# Shaping a minibinder against a Gemmata DUF2262 protein

The starting design is an 87-residue minibinder that meets its target, a DUF2262 domain-containing protein from Gemmata, with two helices and the loop between them. No binding measurements enter this account: every structure and outcome is a prediction.

Target sequence: MDDSLIRDGTLGPVLWDEEWRWWRFRVGAFGGRRVMGYIFPTDQAVPMSGVEFETIRGHVAWICENEPTMLKLVVDRMYSWWERTEWAEELRSSITNPELFREQLQLECVHFKGDVAEVGYGTGDLMNAHSFWIIFNQPGLLPEKVMWG

Starting design: MPKFKTLEEKKAHAIDLINDFSVDYRRSAGRPDPNPPKPPVSFSQLMDLMRQAVAAADLEELRRLREEQDDPKIRRAILQVIQILES

In silico complex, binder last:
């Protein structure tokens, strides 16, 4: 018996990574790129109660159905901030509007812990390897925070 | 006496600490800084480097990573990881 695999009807195979001590599963494909979800246990190695699975399923459903809304939110919140940073200096003549900024962003991963989902967008050349994160405190609600890191 | 008997138990505890810290730090962040520092690696990359150093029990790498950080919360988290592995 392999305790490192949970087969969920909605999320598919959910695998325990013993080295990194998280569960991982495939959220979906966005722009042809496979996006993985990572579940961080709250207090134990096997936290996956039925309620936790329901919460994660809710987040995944919303994310899969609303990716353009999330992308728009990142752009609306972060473009004017990014434009004023030192990161923008060499790109200012080529990234001249929000749509060009948007084209650099790719959904990369989602992190889950407790009731919260954190959706990570890769920034390409905008900020090198840094990402923008959208923090959802409940499934189906607009996110409370957009940040970078 | 140490809390953990084996190196593998120490590594597991350190990884759990890194994972908890990564989520807690991101959730505790305020508004984006209008003039942010330009770190050599992103926060996510730093967490990955710490995990890799823990997996290798590479204390020298952890100390190096810590010396590169200005944020006190991050420096403390790396120190805690080092202390776990040294225990």
């Amino acid at each position: 018996m392999d305790d490192s695999l949970i087969r969920d009807g909605t999320l598919g195979p959910v695998l325990w990574d013993e080295e990194w001590r998280w569960w991982r599963f495939r959220v979906g494909a966005f722009g042809g790129r496979r996006v993985m979800g990572y579940i961080f246990p709250t207090d134990q190695a096997v936290p996956m109660s039925g309620v936790e699975f329901e919460t994660i399923r809710g987040h995944v459903a919303w994310i899969c159905e609303n990716e353009p809304t999330m992308l728009k939110l990142v752009v609306d919140r972060m473009y004017s901030w990014w434009e004023r940073t030192e990161w923008a200096e060499e790109l200012r003549s080529s990234i001249t509007n929000p749509e060009l900024f948007r084209e650099q962003l790719q959904l990369e991963c989602v992190h889950f812990k407790g009731d919260v989902a954190e959706v990570g967008y890769g920034t390409g050349d905008l900020m090198n390897a840094h990402s923008f994160w959208i923090i959802f405190n409940q499934p189906g609600l607009l996110p409370e925070k957009v940040m970078w890191g | 006496m140490p809390k953990f008997k084996t190196l593998e138990e120490k590594k597991a505890h350190a990884i759990d600490l890194i994972n908890d810290f990564s989520v807690d730090y991101r959730r505790s962040a305020g508004r984006p800084d209008p003039n942010p520092p330009k770190p050599p690696v992103s926060f996510s990359q730093l967490m990955d480097l710490m995990r890799q150093a823990v997996a290798a029990a590479d204390l020298e790498e952890l100390r190096r990573l810590r010396e590169e950080q200005d944020d006190p919360k991050i420096r403390r988290a790396i120190l805690q990881v080092i202390q776990i592995l040294e225990s």

Helix 1 runs from target W20 and R21 past F40 and K113 to W133. The loop drapes over target W81, W87, H130 and W148, and helix 2 returns to target W20 and W22. Substitutions are always in the binder, and each mutant is built on and compared with the incumbent, the best design so far.

## 1. R26I

Q: R26, in helix 1, hydrogen-bonds to target H111, salt-bridges E118 and contacts W133 and M147. What does isoleucine do here?

A: The mutant ranks higher and becomes the incumbent. I26 keeps only nonpolar packing, against target E118 and W133. A compact hydrophobe probably suits this tryptophan surface better than a flexible, charged chain.

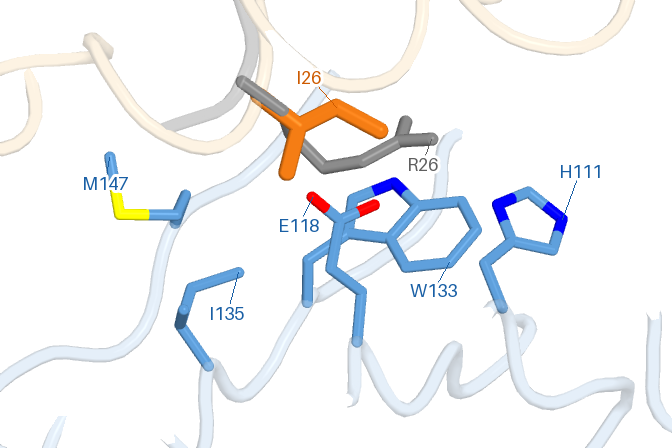
R26I near target H111, E118 and W133, with the old side chain gray, the new one orange and target residues blue. In every panel, a dashed line is a polar contact in that particular model; only those that persist from model to model count as bonds in the text.

## 2. N19D, I26P, S28I

Q: In helix 1, N19 hydrogen-bonds to target W20's backbone, I26 meets E118 and W133, and S28 has no steady partner. How does replacing them fare?

A: Predicted affinity decreases sharply, and no reliable binding mode emerges. Proline may disrupt the helix, while aspartate lacks asparagine's hydrogen-bond donor.

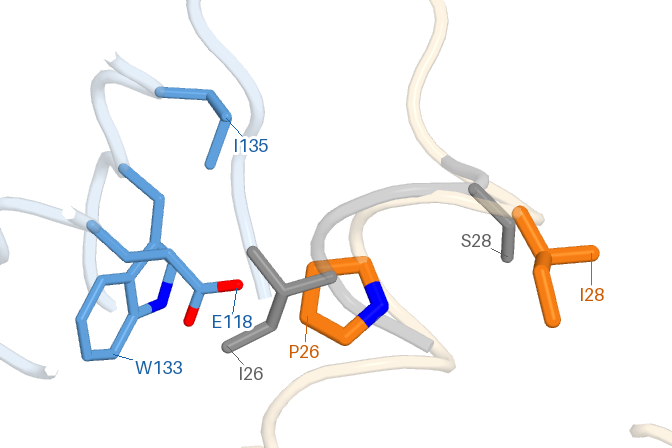
I26P and S28I overlaid on the earlier pose, near target E118 and W133.

## 3. D16G, I26V, R51L

Q: D16 in helix 1 bonds with target R21 and Q44, I26 touches W133, and R51 in helix 2 rests on W20 and W22. What follows from shortening all three?

A: The mutant scores far below the incumbent, with its placement uncertain. Removing a salt bridge while trimming the packing may cost too much.

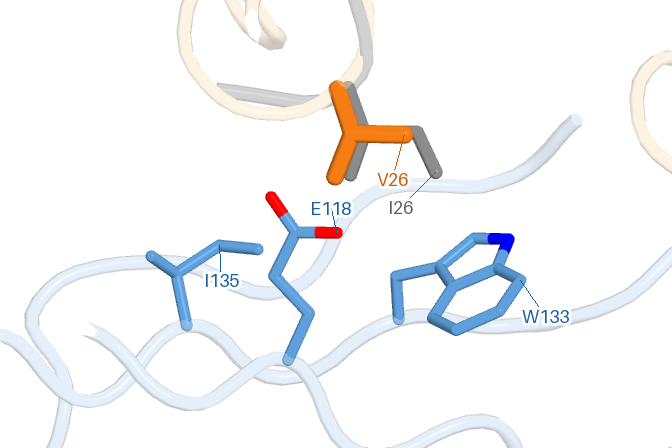
I26V overlaid on the earlier pose, near target E118 and W133.

## 4. I15M, I26V, Q45L

Q: In helix 1, I15 contacts target W20 and R21, and I26 contacts E118 and W133; Q45 in helix 2 grazes A129. How do these hydrophobic replacements compare?

A: They are predicted to bind much worse. M15 adds target E19, but V26 loses E118, L45 finds no steady partner, and binder A12 and K38 each lose an interaction. These modest changes hardly explain so large a drop.

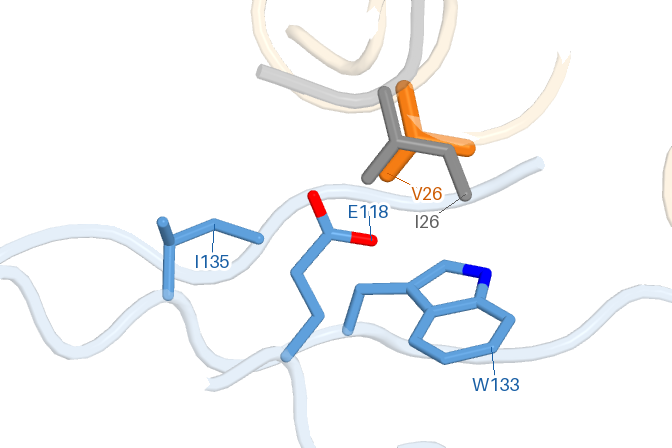
I26V beside target E118, W133 and I135.

## 5. D20Y, P39Y, V41W, F43L

Q: D20 in helix 1 salt-bridges target K113, loop residues P39 and V41 lie by H130, and F43 in helix 2 touches G149. What happens with this set?

A: The modelled interface deteriorates badly, and the binder shifts. Y20 moves to target P41, T42 and D43, and W41 meets H130, while Y39 and L43 lack steady contacts. Added bulk and the lost charge pair may dislodge helix 1.

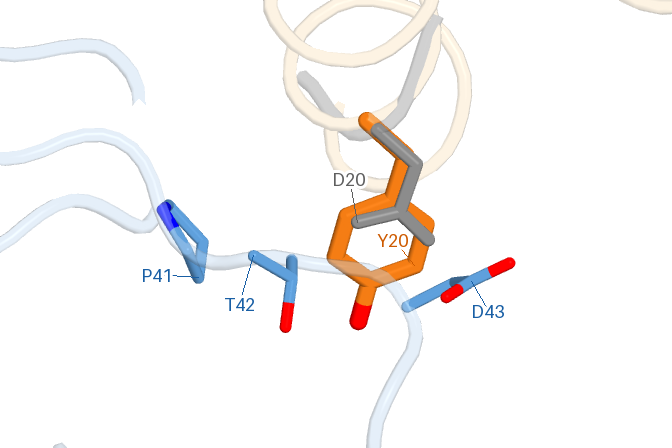
D20Y near target P41, T42 and D43, with the old binder overlaid on the new pose.

## 6. D16S, Q52F, A55M

Q: D16 pairs with target R21, while Q52 and A55 in helix 2 border W20. How does this combination rank?

A: Far lower, without a dependable pose. Serine cannot keep the salt bridge, and the larger side chains may crowd target W20.

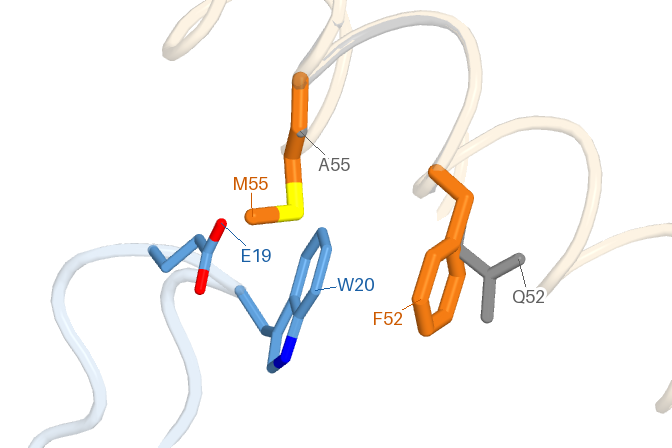
Q52F and A55M overlaid on the earlier pose, near target E19 and W20.

## 7. R51I

Q: R51 lies against target W20 and W22. What does isoleucine alone do there?

A: Predicted affinity decreases steeply, and the docking becomes uncertain. Arginine's reach and flat, cationic tip probably suit these rings in a way a short hydrophobe cannot.

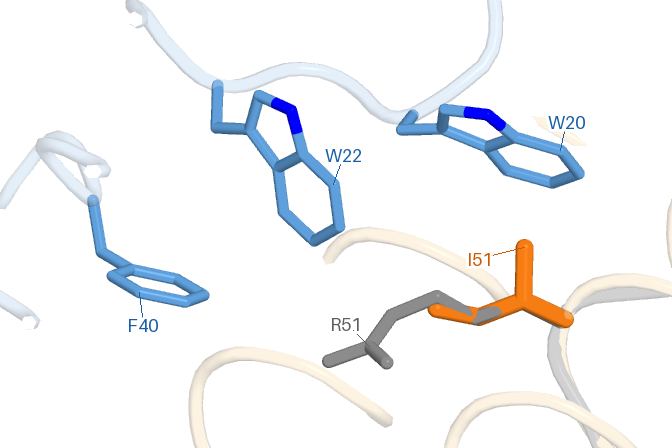
R51I overlaid on the earlier pose, near target W20, W22 and F40.

## 8. K38W

Q: Loop residue K38 touches target E86 and W87. What is the effect of tryptophan?

A: The mutant ranks about level, so K38 stays. W38 contacts target T85, W87 and W148, but binder A12, D33 and P36 lose interactions, perhaps cancelling the gain.

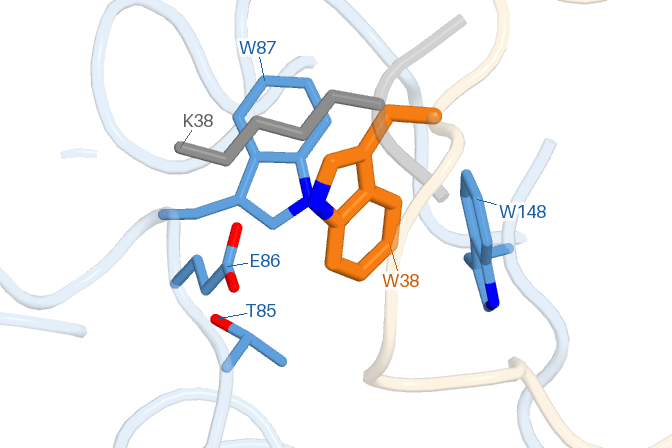
K38W among target T85, E86, W87 and W148.

## 9. D24P, K38Q, F43S

Q: D24 in helix 1 skims target K113, K38 meets E86 and W87, and F43 touches G149. How does changing them turn out?

A: The mutant is predicted to bind far worse and has no trustworthy placement. A proline within the helix is a plausible cause, though it is not tested alone.

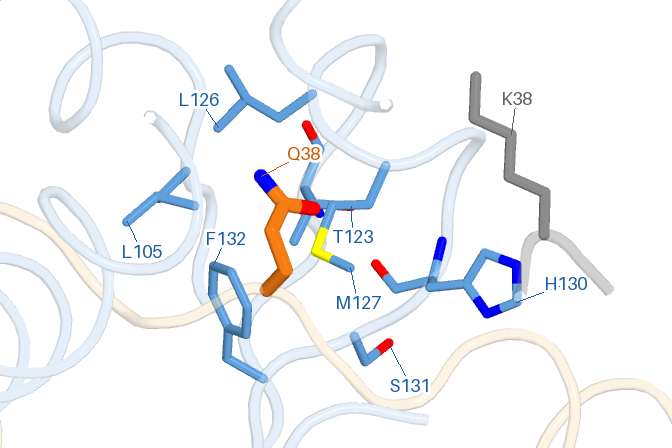
K38Q overlaid on the earlier pose, near target M127, H130 and F132.

## 10. V23F, V41I, A55L

Q: V23 in helix 1 contacts target F40 and K113, V41 brushes H130, and A55 touches W20. What comes of enlarging each?

A: The modelled interface improves, and all three carry forward. F23 spreads across target F40, H111, F112, K113, V116 and E118; I41 remains peripheral and L55 meets E19. Binder R27 trades its bonds to target K113 and E118 for one to N137. The ring plausibly fills spare room, although its contribution is not isolated.

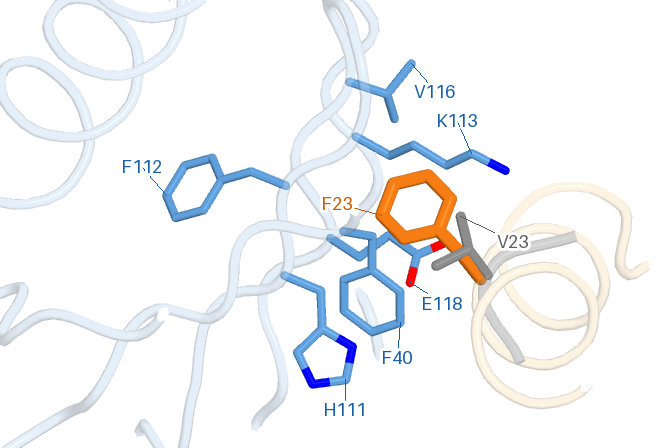
V23F among target F40, H111, K113 and E118.

## 11. P34W, D48Y, R51V

Q: Loop residue P34 grazes target W81, while D48 in helix 2 joins R51 against W20. What do two aromatics and a valine bring?

A: The mutant ranks much lower, with no convincing pose. Losing R51 could suffice, as R51I suggests.

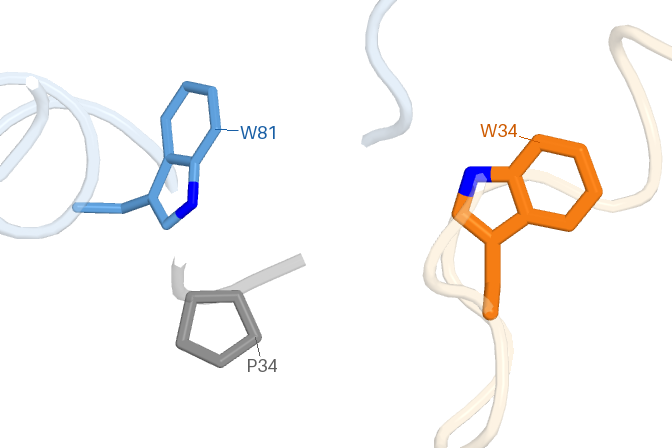
P34W overlaid on the earlier pose, beside target W81.

## 12. F23Q, P40S, R51V

Q: F23 covers the patch around target F40, loop residue P40 barely reaches N128, and R51 contacts W20 and W22. How do these replacements perform?

A: They score far below the incumbent and leave the pose unresolved. Giving up both the ring and the arginine probably weakens separate anchors.

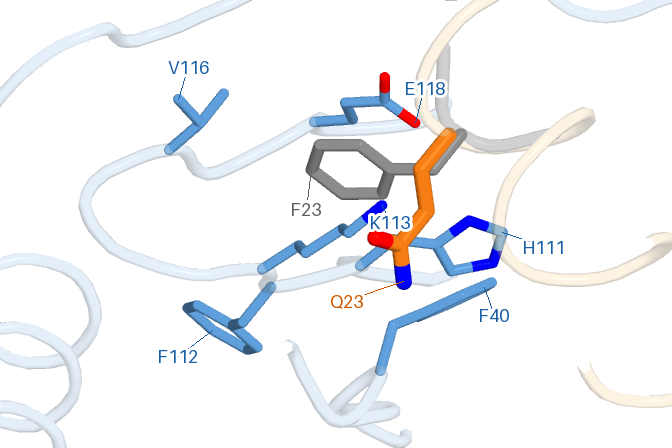
F23Q overlaid on the earlier pose, near target F40, H111 and K113.

## 13. N19D, F23R, R27V, P39A

Q: In helix 1, N19 bonds to target W20, F23 meets F40, and R27 bonds to N137; loop residue P39 holds H130. What results from substituting all four?

A: Predicted affinity decreases greatly, and the model cannot place the binder reliably. R23 would put positive charge near target K113, and the side-chain hydrogen bonds of binder N19 and R27 are probably lost.

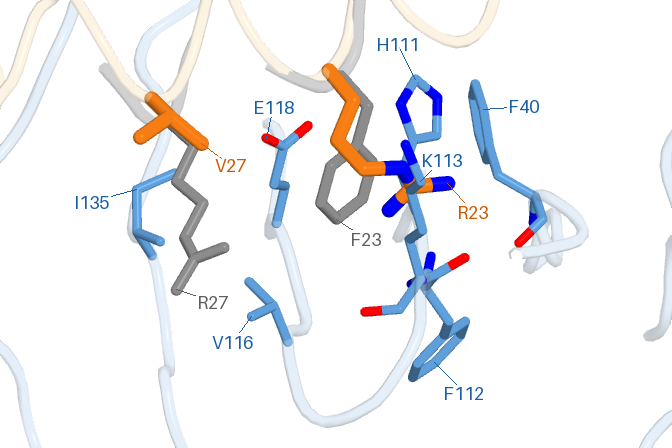
F23R and R27V overlaid on the earlier pose, near target F40, K113 and V116.

## 14. G30N, R31D, D33E, S44I

Q: In the loop, G30 skims target M147, R31 has no steady partner, and D33's backbone bonds to W81; S44 in helix 2 grazes W133. Where does this mutant land?

A: It scores above the incumbent and replaces it. N30 touches target W148 and pairs with it backbone to backbone, D31 salt-bridges K145, E33 keeps the W81 bond, and I44 contacts W133. Binder P37 and P39 gain target W148, while binder F43 loses G149. Complementary charge and a closer-fitting loop may share the credit.

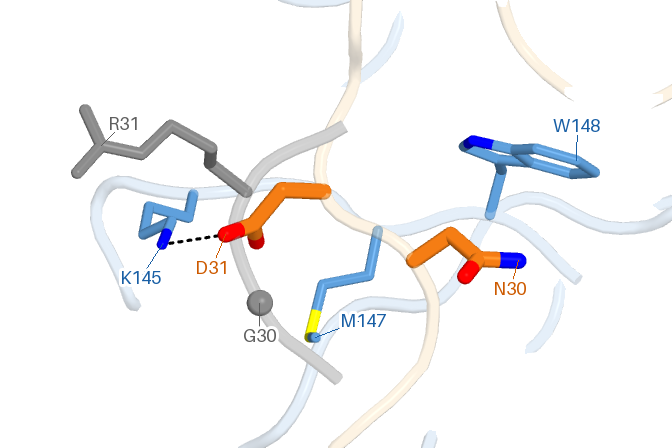
G30N and R31D beside target K145, M147 and W148.

## 15. N30R

Q: N30 touches and hydrogen-bonds to target W148. What changes with arginine?

A: Predicted affinity is essentially unchanged, and N30 stays. R30 makes the same contacts, presumably because the bond uses only backbone atoms.

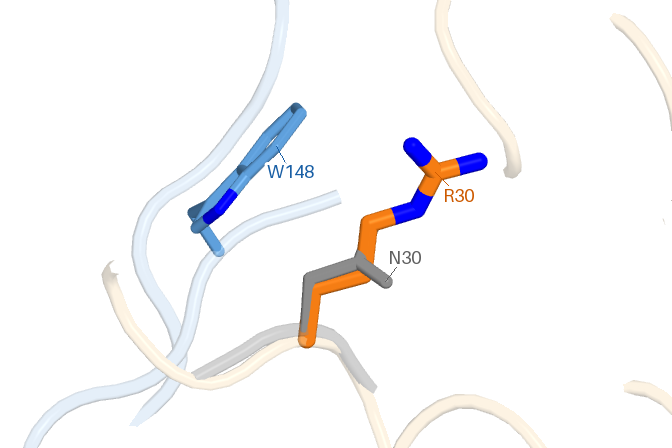
N30R beside target W148.

## 16. L55N

Q: L55 rests on target E19. How does a polar side chain compare?

A: It ranks about the same, and L55 is retained. N55 keeps the contact and adds a hydrogen bond to target E19, which may be too exposed to matter.

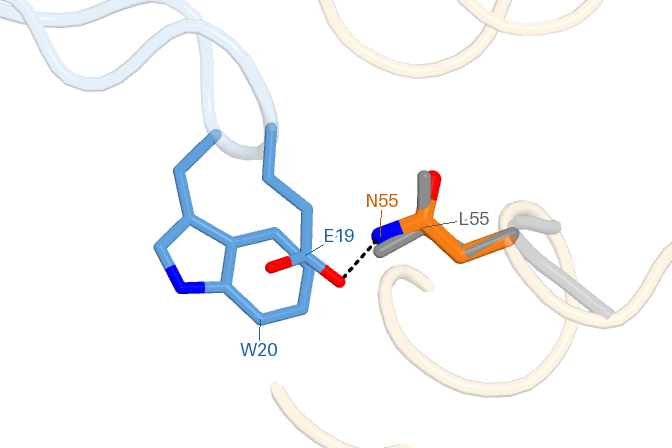
L55N near target E19 and W20.

## 17. I26R, A29Y, P32V, K38L

Q: I26 meets target W133, while in the loop A29 touches M147, P32 contacts M78 and W81, and K38 meets W87. What does this set do?

A: The modelled interface deteriorates. R26 regains its polar bonds, Y29 adds target W148 and G149, and L38 adds M127, H130 and W148. However, V32 loses steady contact, and binder P36 and P37 shed packing. A looser loop and the returning arginine may outweigh the additions.

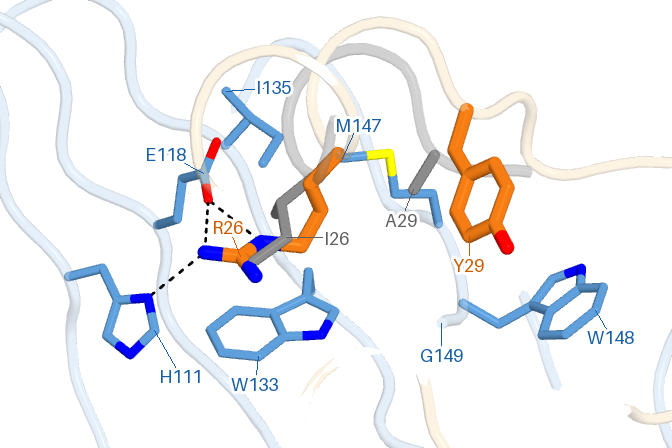
I26R and A29Y near target E118, W133, M147 and W148.

## 18. D16E

Q: D16 salt-bridges target R21 and touches Q44. What does a longer acid do?

A: The mutant scores level with the incumbent, which stays. E16 preserves both interactions, suggesting that either length fits.

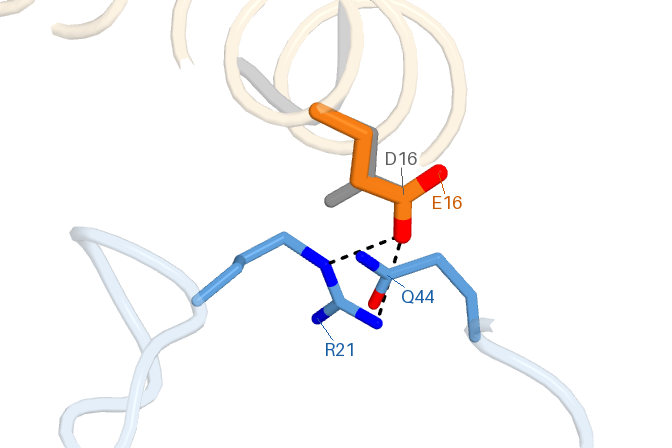
D16E beside target R21 and Q44.

## The final design

Mutant 14 is the best overall and ranks far higher than the start, with a confidently modelled interface. It carries V23F, R26I, G30N, R31D, D33E, V41I, S44I and A55L.

Final sequence: MPKFKTLEEKKAHAIDLINDFSFDYIRSANDPEPNPPKPPISFIQLMDLMRQAVLAADLEELRRLREEQDDPKIRRAILQVIQILES

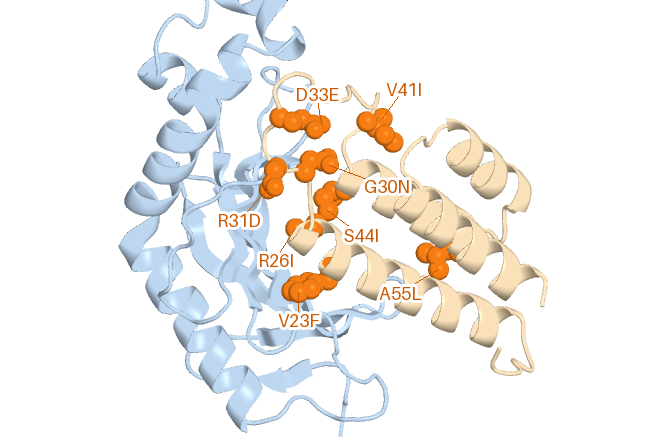
The final complex, with the target pale blue, the binder pale orange and side chains that differ from the start as orange spheres.

## What this target wants

The predictions favor isoleucine at binder position 26 against target W133, and arginine at 51 against target W20 and W22; single substitutions support both. Grouped changes also point to an aromatic at 23, a hydrophobe at 44, asparagine at 19, and acids at 16, 20 and 31 facing target R21, K113 and K145. The proline-rich loop appears best kept close to target W81, H130 and W148.

Binder positions 30, 38 and 55 tolerate the single swaps tried, and extra contacts alone do not ensure a higher rank. The predictions argue against short hydrophobes at 51 and, less directly, against prolines within helix 1, polar replacements for F23, or removing the acids from the salt bridges.